A nanobody against an IrrE N-terminal-like protein

The starting design is a 117-residue nanobody that sits against strands and loops of an IrrE N-terminal-like domain-containing protein from Ligilactobacillus salivarius. All structures and binding outcomes here are computed, and none has been measured.

Target: MRYTDWTREKVNKIIKNANSNNPYKLCDFLGIHVDYADLGKDVLGLRTVNFRIPTILLSTRNSDQENYVTLAHELGHHICKHDTNTEYLKRHNLTFKSYGVEYEANKVMIDILTYNTNIAEFHTQKDYINYYGIPDWAEKYIDWNQLRENADFNTFDSVLD

Starting nanobody: QVQLQESGGGLVQPGGSLRLSCAASGSISSSYFMGWYRQAPGKQREPVAISLSETSTLYAEPVKGRFTISRDNAQNKVYLQMNSLKPEDTAVYYCWLLNIEYDEESWGQGTQVTVSS

In silico complex, binder last:
Amino acid sequence: MRYTDWTREKVNKIIKNANSNNPYKLCDFLGIHVDYADLGKDVLGLRTVNFRIPTILLSTRNSDQENYVTLAHELGHHICKHDTNTEYLKRHNLTFKSYGVEYEANKVMIDILTYNTNIAEFHTQKDYINYYGIPDWAEKYIDWNQLRENADFNTFDSVLD
Amino acid sequence: QVQLQESGGGLVQPGGSLRLSCAASGSISSSYFMGWYRQAPGKQREPVAISLSETSTLYAEPVKGRFTISRDNAQNKVYLQMNSLKPEDTAVYYCWLLNIEYDEESWGQGTQVTVSS
């Protein structure tokens, strides 16, 4: 499924229904099993759909922050229904993709990680991504104009309640 | 491009054993997953055993305790020791390799395993 404004709306609805953008809580809400294995030196995470229960494996070599981001990336594959083969995230040599399943997964990952954040509280884009733990390689997937529009709209809408 | 060659399939009685072998050749990176899938008639191809690293493997639930995957990284080979075979294990078994550097899957042509009286 291609990434579109419809995809972003779907992600936002899932987060609202789960009452969290935390990838661990989203996996619980969606019935996705999270488990851990040594995936070798070059793989952060692995998603498989060939078992009875949808499963995301996180590498035992990861930091907590790497796990958080990796889980959001693999959730992107799940939400976009990329179910043809084993999907995985590499630790190194992460080049920007402008289309395809990895592009779509990374866009959803960004939607999850940036949900309900307020970019106006930060002096620089760099301060924003560091505060929310967004890795440098993922920065190019951020639509900064959309993020600013979301922040303005949420501020306006919260006045009545 | 990676080429995979399976061997070791055949006909065996219930309770018997077989050992499958797969050799990988061609442009193989230093980082890859390797393992076995199977496909029974009229069913979708499913994972059986995957070697994720030197210390981590995945087994499908129906084969846990009966099948053992092992890996020879020096020769880029993987083996599947199948013990206590059941008629349900009858399928074409495919060697599989995921080349991490090139983001490429490779599949063997398959070897038939038949478990029958």
């Amino acid at each position: 499924m291609r990434y579109t404004d419809w995809t972003r709306e779907k992600v936002n609805k899932i987060i609202k229904n789960a009452n969290s953008n935390n990838p661990y809580k989203l996996c619980d809400f969606l019935g996705i099993h999270v488990d851990y294995a040594d995936l070798g030196k070059d793989v952060l995470g692995l998603r498989t759909v060939n078992f009875r229960i949808p499963t995301i494996l996180l590498s035992t070599r990861n930091s907590d922050q790497e796990n958080y981001v990796t889980l959001a990336h693999e959730l992107g594959h799940h939400i976009c229904k990329h179910d043809t083969n084993t999907e995985y995230l590499k630790r190194h040599n992460l080049t920007f993709k402008s289309y395809g399943v990895e592009y779509e997964a990374n866009k959803v990952m960004i939607d999850i990680l940036t949900y309900n954040t307020n970019i106006a509280e930060f002096h620089t884009q760099k301060d924003y991504i560091n505060y929310y733990g967004i890795p440098d390689w993922a920065e190019k997937y951020i639509d900064w104009n959309q993020l600013r529009e979301n922040a303005d709209f949420n501020t306006f809408d919260s006045v009545l309640d | 491009q990676v080429q995979l060659q399976e061997s070791g399939g055949g006909l065996v009685q219930p309770g018997g054993s077989l050992r499958l072998s797969c050799a990988a050749s061609g442009s193989i990176s230093s980082s890859y997953f390797m393992g076995w899938y199977r496909q029974a008639p009229g069913k979708q191809r499913e994972p059986v055993a995957i070697s994720l690293s030197e210390t981590s493997t995945l087994y499908a639930e129906p084969v846990k305790g009966r099948f053992t995957i092992s890996r020879d990284n020096a020769q880029n080979k993987v083996y599947l020791q199948m013990n206590s075979l059941k008629p349900e294990d009858t399928a074409v078994y495919y060697c599989w390799l995921l080349n991490i550097e090139y983001d490429e899957e490779s599949w063997g042509q398959g070897t038939q395993v038949t478990v029958s009286s």

Numbering runs sequentially along each chain, not by an antibody scheme. In CDR1, S31 hydrogen-bonds to target D42, and F33 rests on target V43 and L46. In CDR2, L52 touches target L39, L58 touches target F51, and S53, T55 and S56 hydrogen-bond to target D38. Framework P47 lies against target N50 and F51. In CDR3, L98, I100 and D103 gather around target Y88, and D103 forms a salt bridge with target K90. Each mutant is made from and compared with the template, the best design so far.

F33Y+L52F+T55S on the binder raises predicted binding. Y33 keeps the contact with target L46 and adds a hydrogen bond to the L39 backbone. F52 spreads across target A37, L39 and L57, where leucine reached only L39. S55 gives up the bond to target D38, and S53 lets go too, while I100 and E105 gain bonds to target K90 and T86. Fuller coverage of the hydrophobic patch plausibly helps, though no edit can be credited alone. This mutant becomes the template.

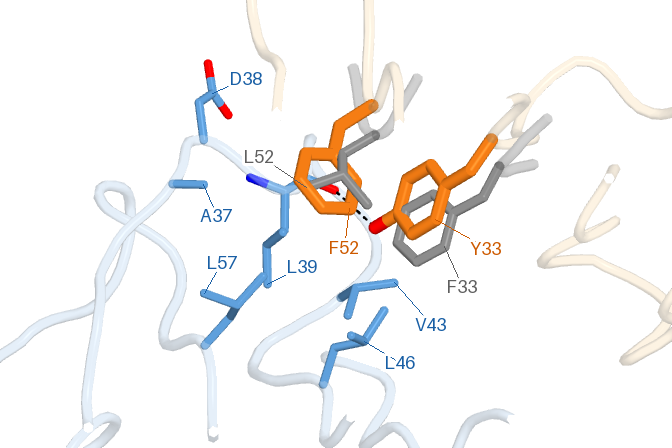
L52F and F33Y near target A37, L39, V43, L46 and L57, with old side chains gray, new ones orange and target residues blue. The close-ups each come from a single predicted structure, whose polar contacts are dashed; the description keeps to bonds found in a majority of the models.

The predicted affinity of the L98F mutant comes out far behind the template's. The ring still lies on target Y88 and also reaches T86, but I100 loses its backbone bond to target K90 and D103 loses its salt bridge. A rigid ring here may push CDR3 away from K90, at a cost the added packing does not repay.

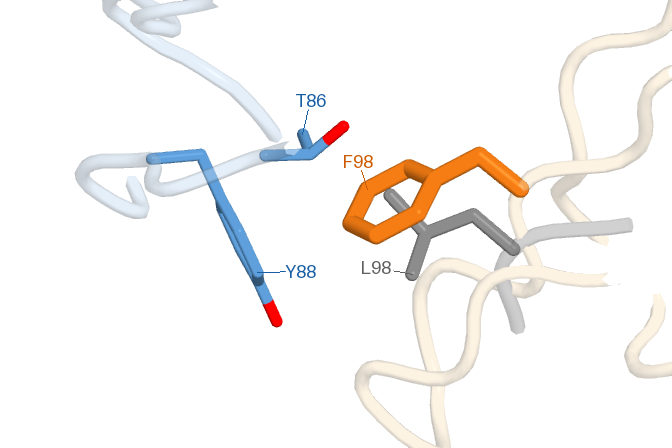
L98F beside target T86 and Y88.

The F52R+S56N+N99G mutant should bind far less avidly than the template. It has no reliable pose, so only the old contacts offer clues. Arginine brings a charge to the position that covered target A37, L39 and L57, asparagine replaces the serine bonded to the target D38 backbone, and glycine may loosen CDR3.

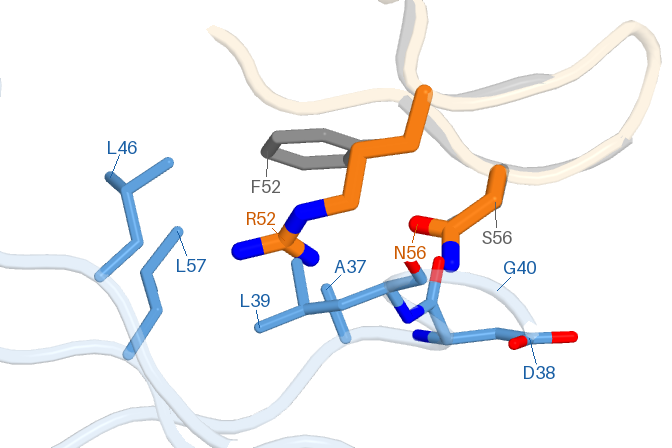
F52R and S56N, laid onto the earlier design's pose, near target A37, D38, L39 and L57.

S31Y+L58V+D103S is predicted to weaken binding greatly. Y31 only grazes target D42, to which serine was bonded, and the shorter V58 leaves target L57 and just brushes A37. S103 still bonds to target Y88 but has no charge to pair with K90. Any of these losses could contribute.

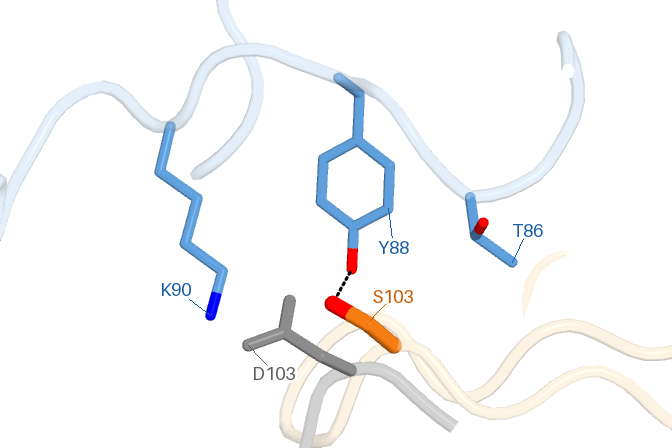
D103S beside target T86, Y88 and K90.

S31R+W96T+I100L on the binder sends predicted binding sharply down. Arginine might seem a good partner for target D42, but no dependable pose emerges to show such a pairing. The mutant also loses the bulk of W96 and shifts the branching of I100, which lay against target V43 and Y88. The cause remains unresolved.

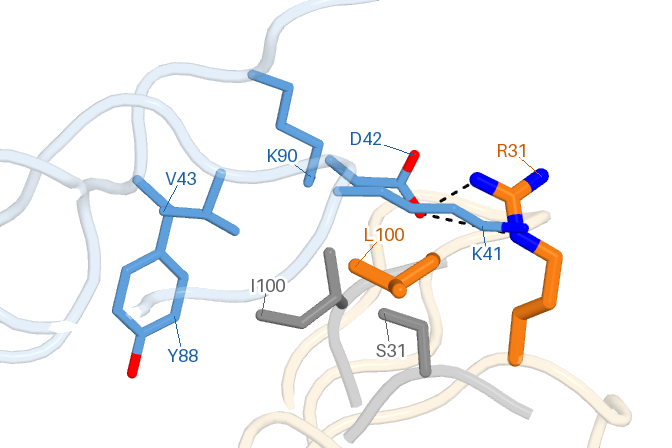
I100L and S31R near target D42, V43, Y88 and K90.

In computed affinity, F52I+I100E+D103L falls far short of the template. The nanobody docks differently, with I52 on target L46 and T48 instead of the patch that phenylalanine covered. E100 leaves target V43 and Y88 and ends up near the like charge of D35, while L103 finds no lasting partner. Exchanging hydrophobic and acidic character at these CDR3 positions probably spoils their match to Y88 and K90.

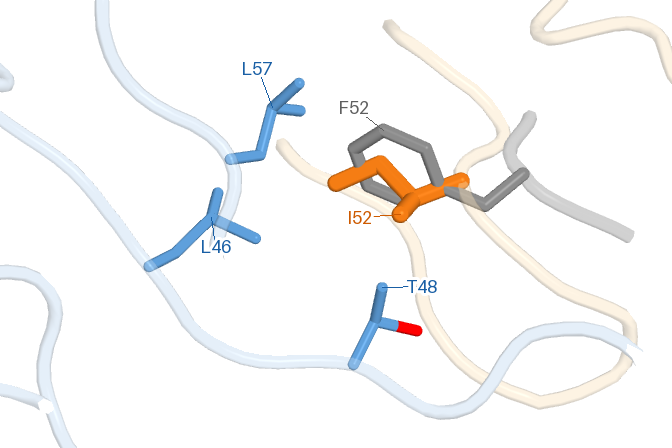
F52I near target L46, T48 and L57, with the old binder laid onto the new pose.

The Y33F+N99Q+D103N mutant is expected to hold the target much more weakly than the template does. The pose again shifts. F33 lies on target L39, L46 and L57 but lacks the hydroxyl to bond to the L39 backbone. N103 keeps a bond to target Y88 without the K90 salt bridge, and Q99 loses asparagine's faint touch on Y88. The missing polar links may have helped fix the orientation.

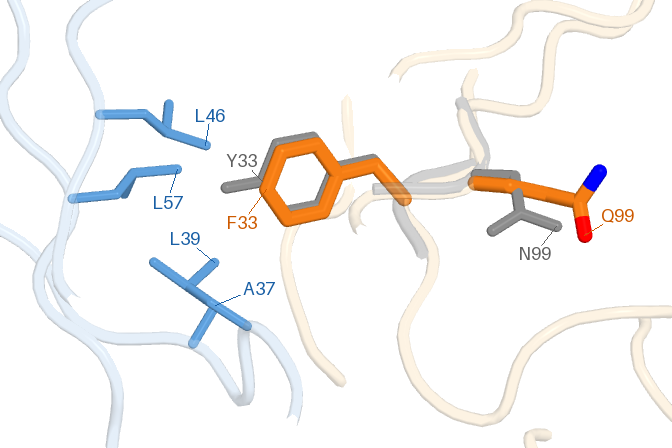
Y33F and N99Q near target A37, L39, L46 and L57, with the old binder laid onto the new pose.

S56A+L98W+E105D greatly weakens binding in the prediction. The mutant cannot be placed with confidence. Alanine removes the hydroxyl beside target D38, and aspartate shortens the side chain that bonded to target N85 and T86. Tryptophan puts another ring at 98, which echoes L98F but is not separable from the other edits.

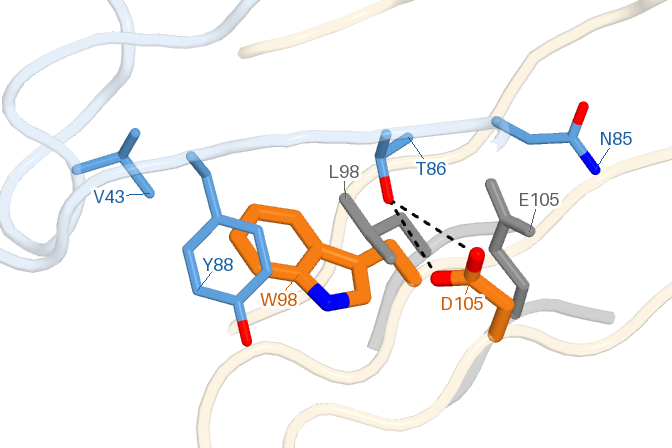
L98W and E105D near target V43, N85, T86 and Y88.

With F52W+L98A+I100N on the binder, predicted binding drops steeply. The pose is too uncertain for new contacts to be read. Alanine and asparagine withdraw hydrophobic surface from positions that leaned on target Y88, and tryptophan may be too large for the site that held F52.

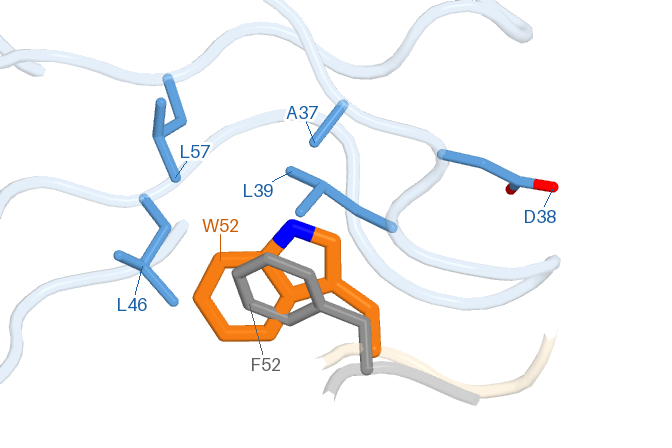
F52W, laid onto the earlier design's pose, near target A37, L39, L46 and L57.

The predicted affinity of the W96S mutant comes out behind the template's. Tryptophan only skims target N85 and T86, serine makes no persistent contact, and the bond from S31 to target D42 disappears. Such small changes hardly explain the result, so W96 may serve mainly to support the binder's own loops.

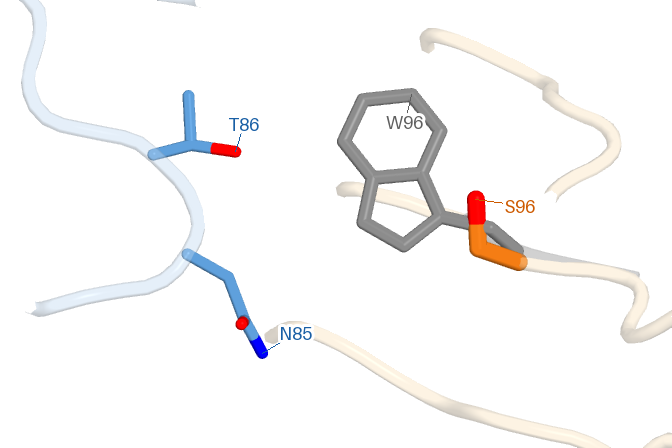
W96S beside target N85 and T86.

The Y33F+F52L+S53P mutant should bind much less tightly than the template. F33 rests on target L39, V43 and L46 without the backbone bond, and L52 retreats from target A37 and L57 to L39 alone. P53 gains a contact with L39, and framework Y37 bonds to target T86, but these apparently fail to compensate.

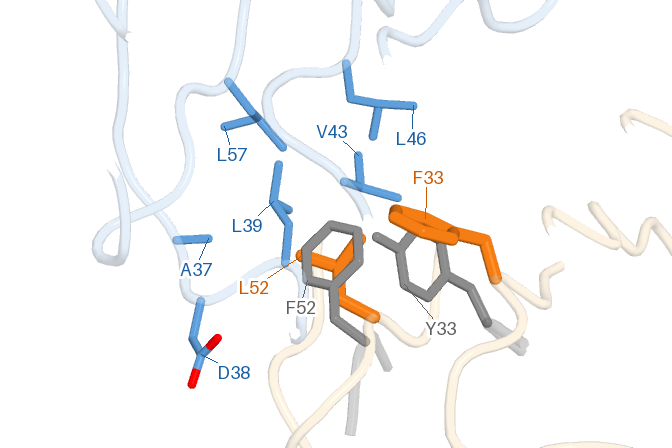
F52L and Y33F near target A37, L39, V43, L46 and L57.

Y33F+F52V+D103N is computed to weaken binding severely. F33 again forfeits the bond to the target L39 backbone, and V52 reaches only L39. N103 merely rests on target Y88, and both the salt bridge and the I100 backbone bond to target K90 vanish. S53 and S55 bond to target D38, evidently too little to offset these losses.

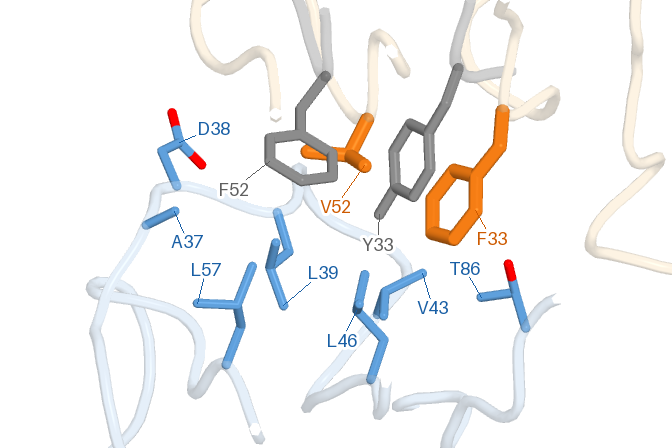
F52V and Y33F near target A37, L39, V43, L46 and L57.

S31T+F52L+S56N on the binder takes predicted binding far down. No trustworthy pose is found. The edits look modest, yet they remove the ring from the target's hydrophobic patch and enlarge the serines bonded to target D42 and D38. Their separate costs are unknown.

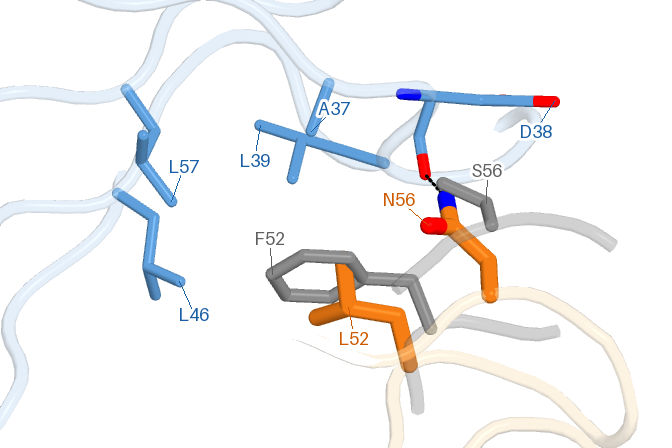
F52L and S56N near target A37, D38, L39, L46 and L57.

The modelled affinity of S31G+Y33W+E105Y trails the template's by a wide margin. G31 loses hold of target D42. W33 covers target L39, V43 and L46 but lacks tyrosine's backbone bond, and Y105 bonds to the target T86 backbone while giving up N85. Larger rings do not appear to make up for the lost hydrogen bonds.

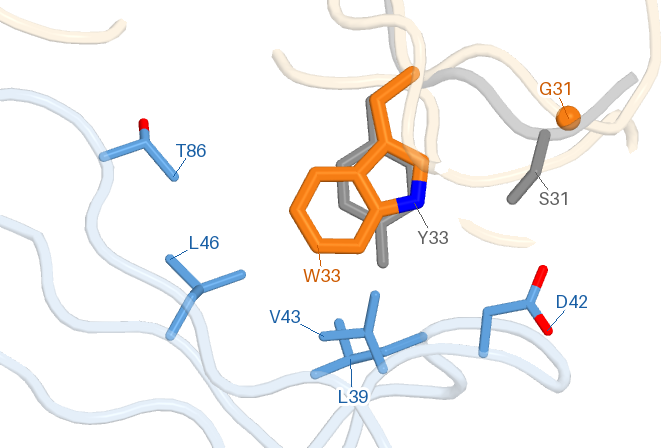
Y33W and S31G near target L39, D42, V43 and L46.

The L98R mutant should bind the target more avidly than the template. Arginine keeps leucine's packing on target Y88 and adds a hydrogen bond to the T86 backbone. Its flexible stem and polar tip seem to suit this site better than the ring of F98, and the links to target K90 survive. Y33 now touches target Y88, while framework E61 and P62 engage target N50 and F51. S31 and D103 lose their bonds to target D42 and Y88, and P47 leaves F51. This single edit is carried into the template.

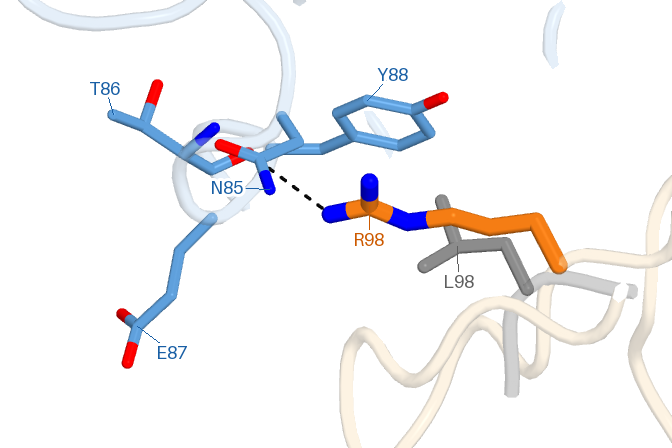
L98R beside target N85, T86, E87 and Y88.

S31L+F52M+E105L is predicted to weaken binding by a great deal. The mutant has no convincing pose. In the template, S31 and E105 only graze target D42 and N85, whereas F52 covers target A37, L39 and L57. Trading that ring for a flexible methionine is thus a likely cause, although leucines beside polar residues may add to the cost.

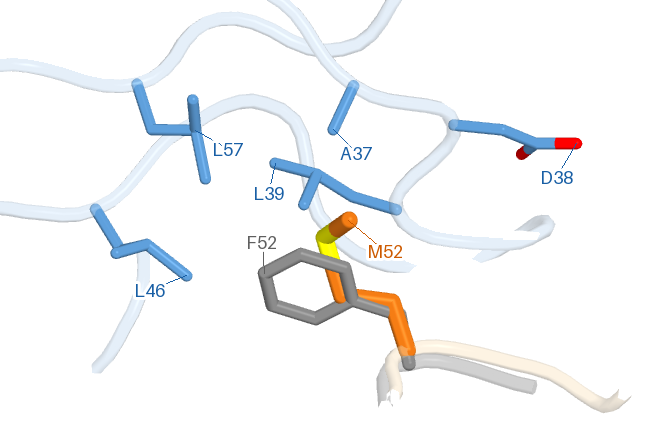
F52M, laid onto the earlier design's pose, near target A37, L39, L46 and L57.

S53T+L58F+Y102R on the binder moves predicted binding up. F58 lies across target T48, N50 and L57, where leucine only brushed D35 and L57. T53 newly grazes target D38 and G40, and position 102 stays clear of the target before and after. The wider reach of F58 is the most visible explanation, but the edits are not tested apart. This mutant becomes the template.

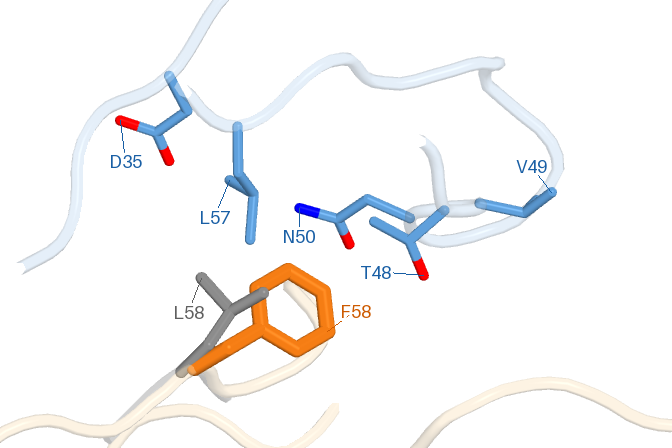
L58F near target D35, T48, V49, N50 and L57.

That template is the best design overall. It carries F33Y+L52F+S53T+T55S+L58F+L98R+Y102R, has a confidently modelled interface, and is predicted to bind far better than the start.

Final nanobody: QVQLQESGGGLVQPGGSLRLSCAASGSISSSYYMGWYRQAPGKQREPVAISFTESSTFYAEPVKGRFTISRDNAQNKVYLQMNSLKPEDTAVYYCWLRNIERDEESWGQGTQVTVSS

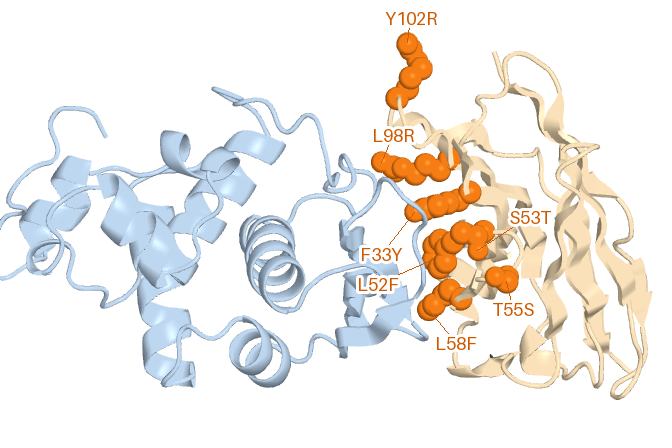
The final complex, with the target pale blue, the binder pale orange and side chains that differ from the start as orange spheres.

On this target, the predictions favor phenylalanine at binder position 52 to cover target A37, L39 and L57, and another at 58 to span target T48, N50 and L57. They favor tyrosine at 33, bonded to the target L39 backbone and leaning on Y88, and a small serine at 56 against target D38. These preferences all rest on mutants with several edits. Framework P47, E61 and P62 extend the interface over target V49, N50 and F51.

In CDR3, the clearest preference is for arginine at 98, which combines packing on target Y88 with a bond to the T86 backbone. Hydrophobic I100 rests on Y88 and bonds through its backbone to target K90, and acidic D103 pairs with K90, although it also lies near the like charge of target E87. The predictions disfavor an aromatic ring at 98 and a small residue in place of W96. Less certainly, they argue against replacing F52, removing the Y33 hydroxyl, making position 100 polar or neutralizing D103.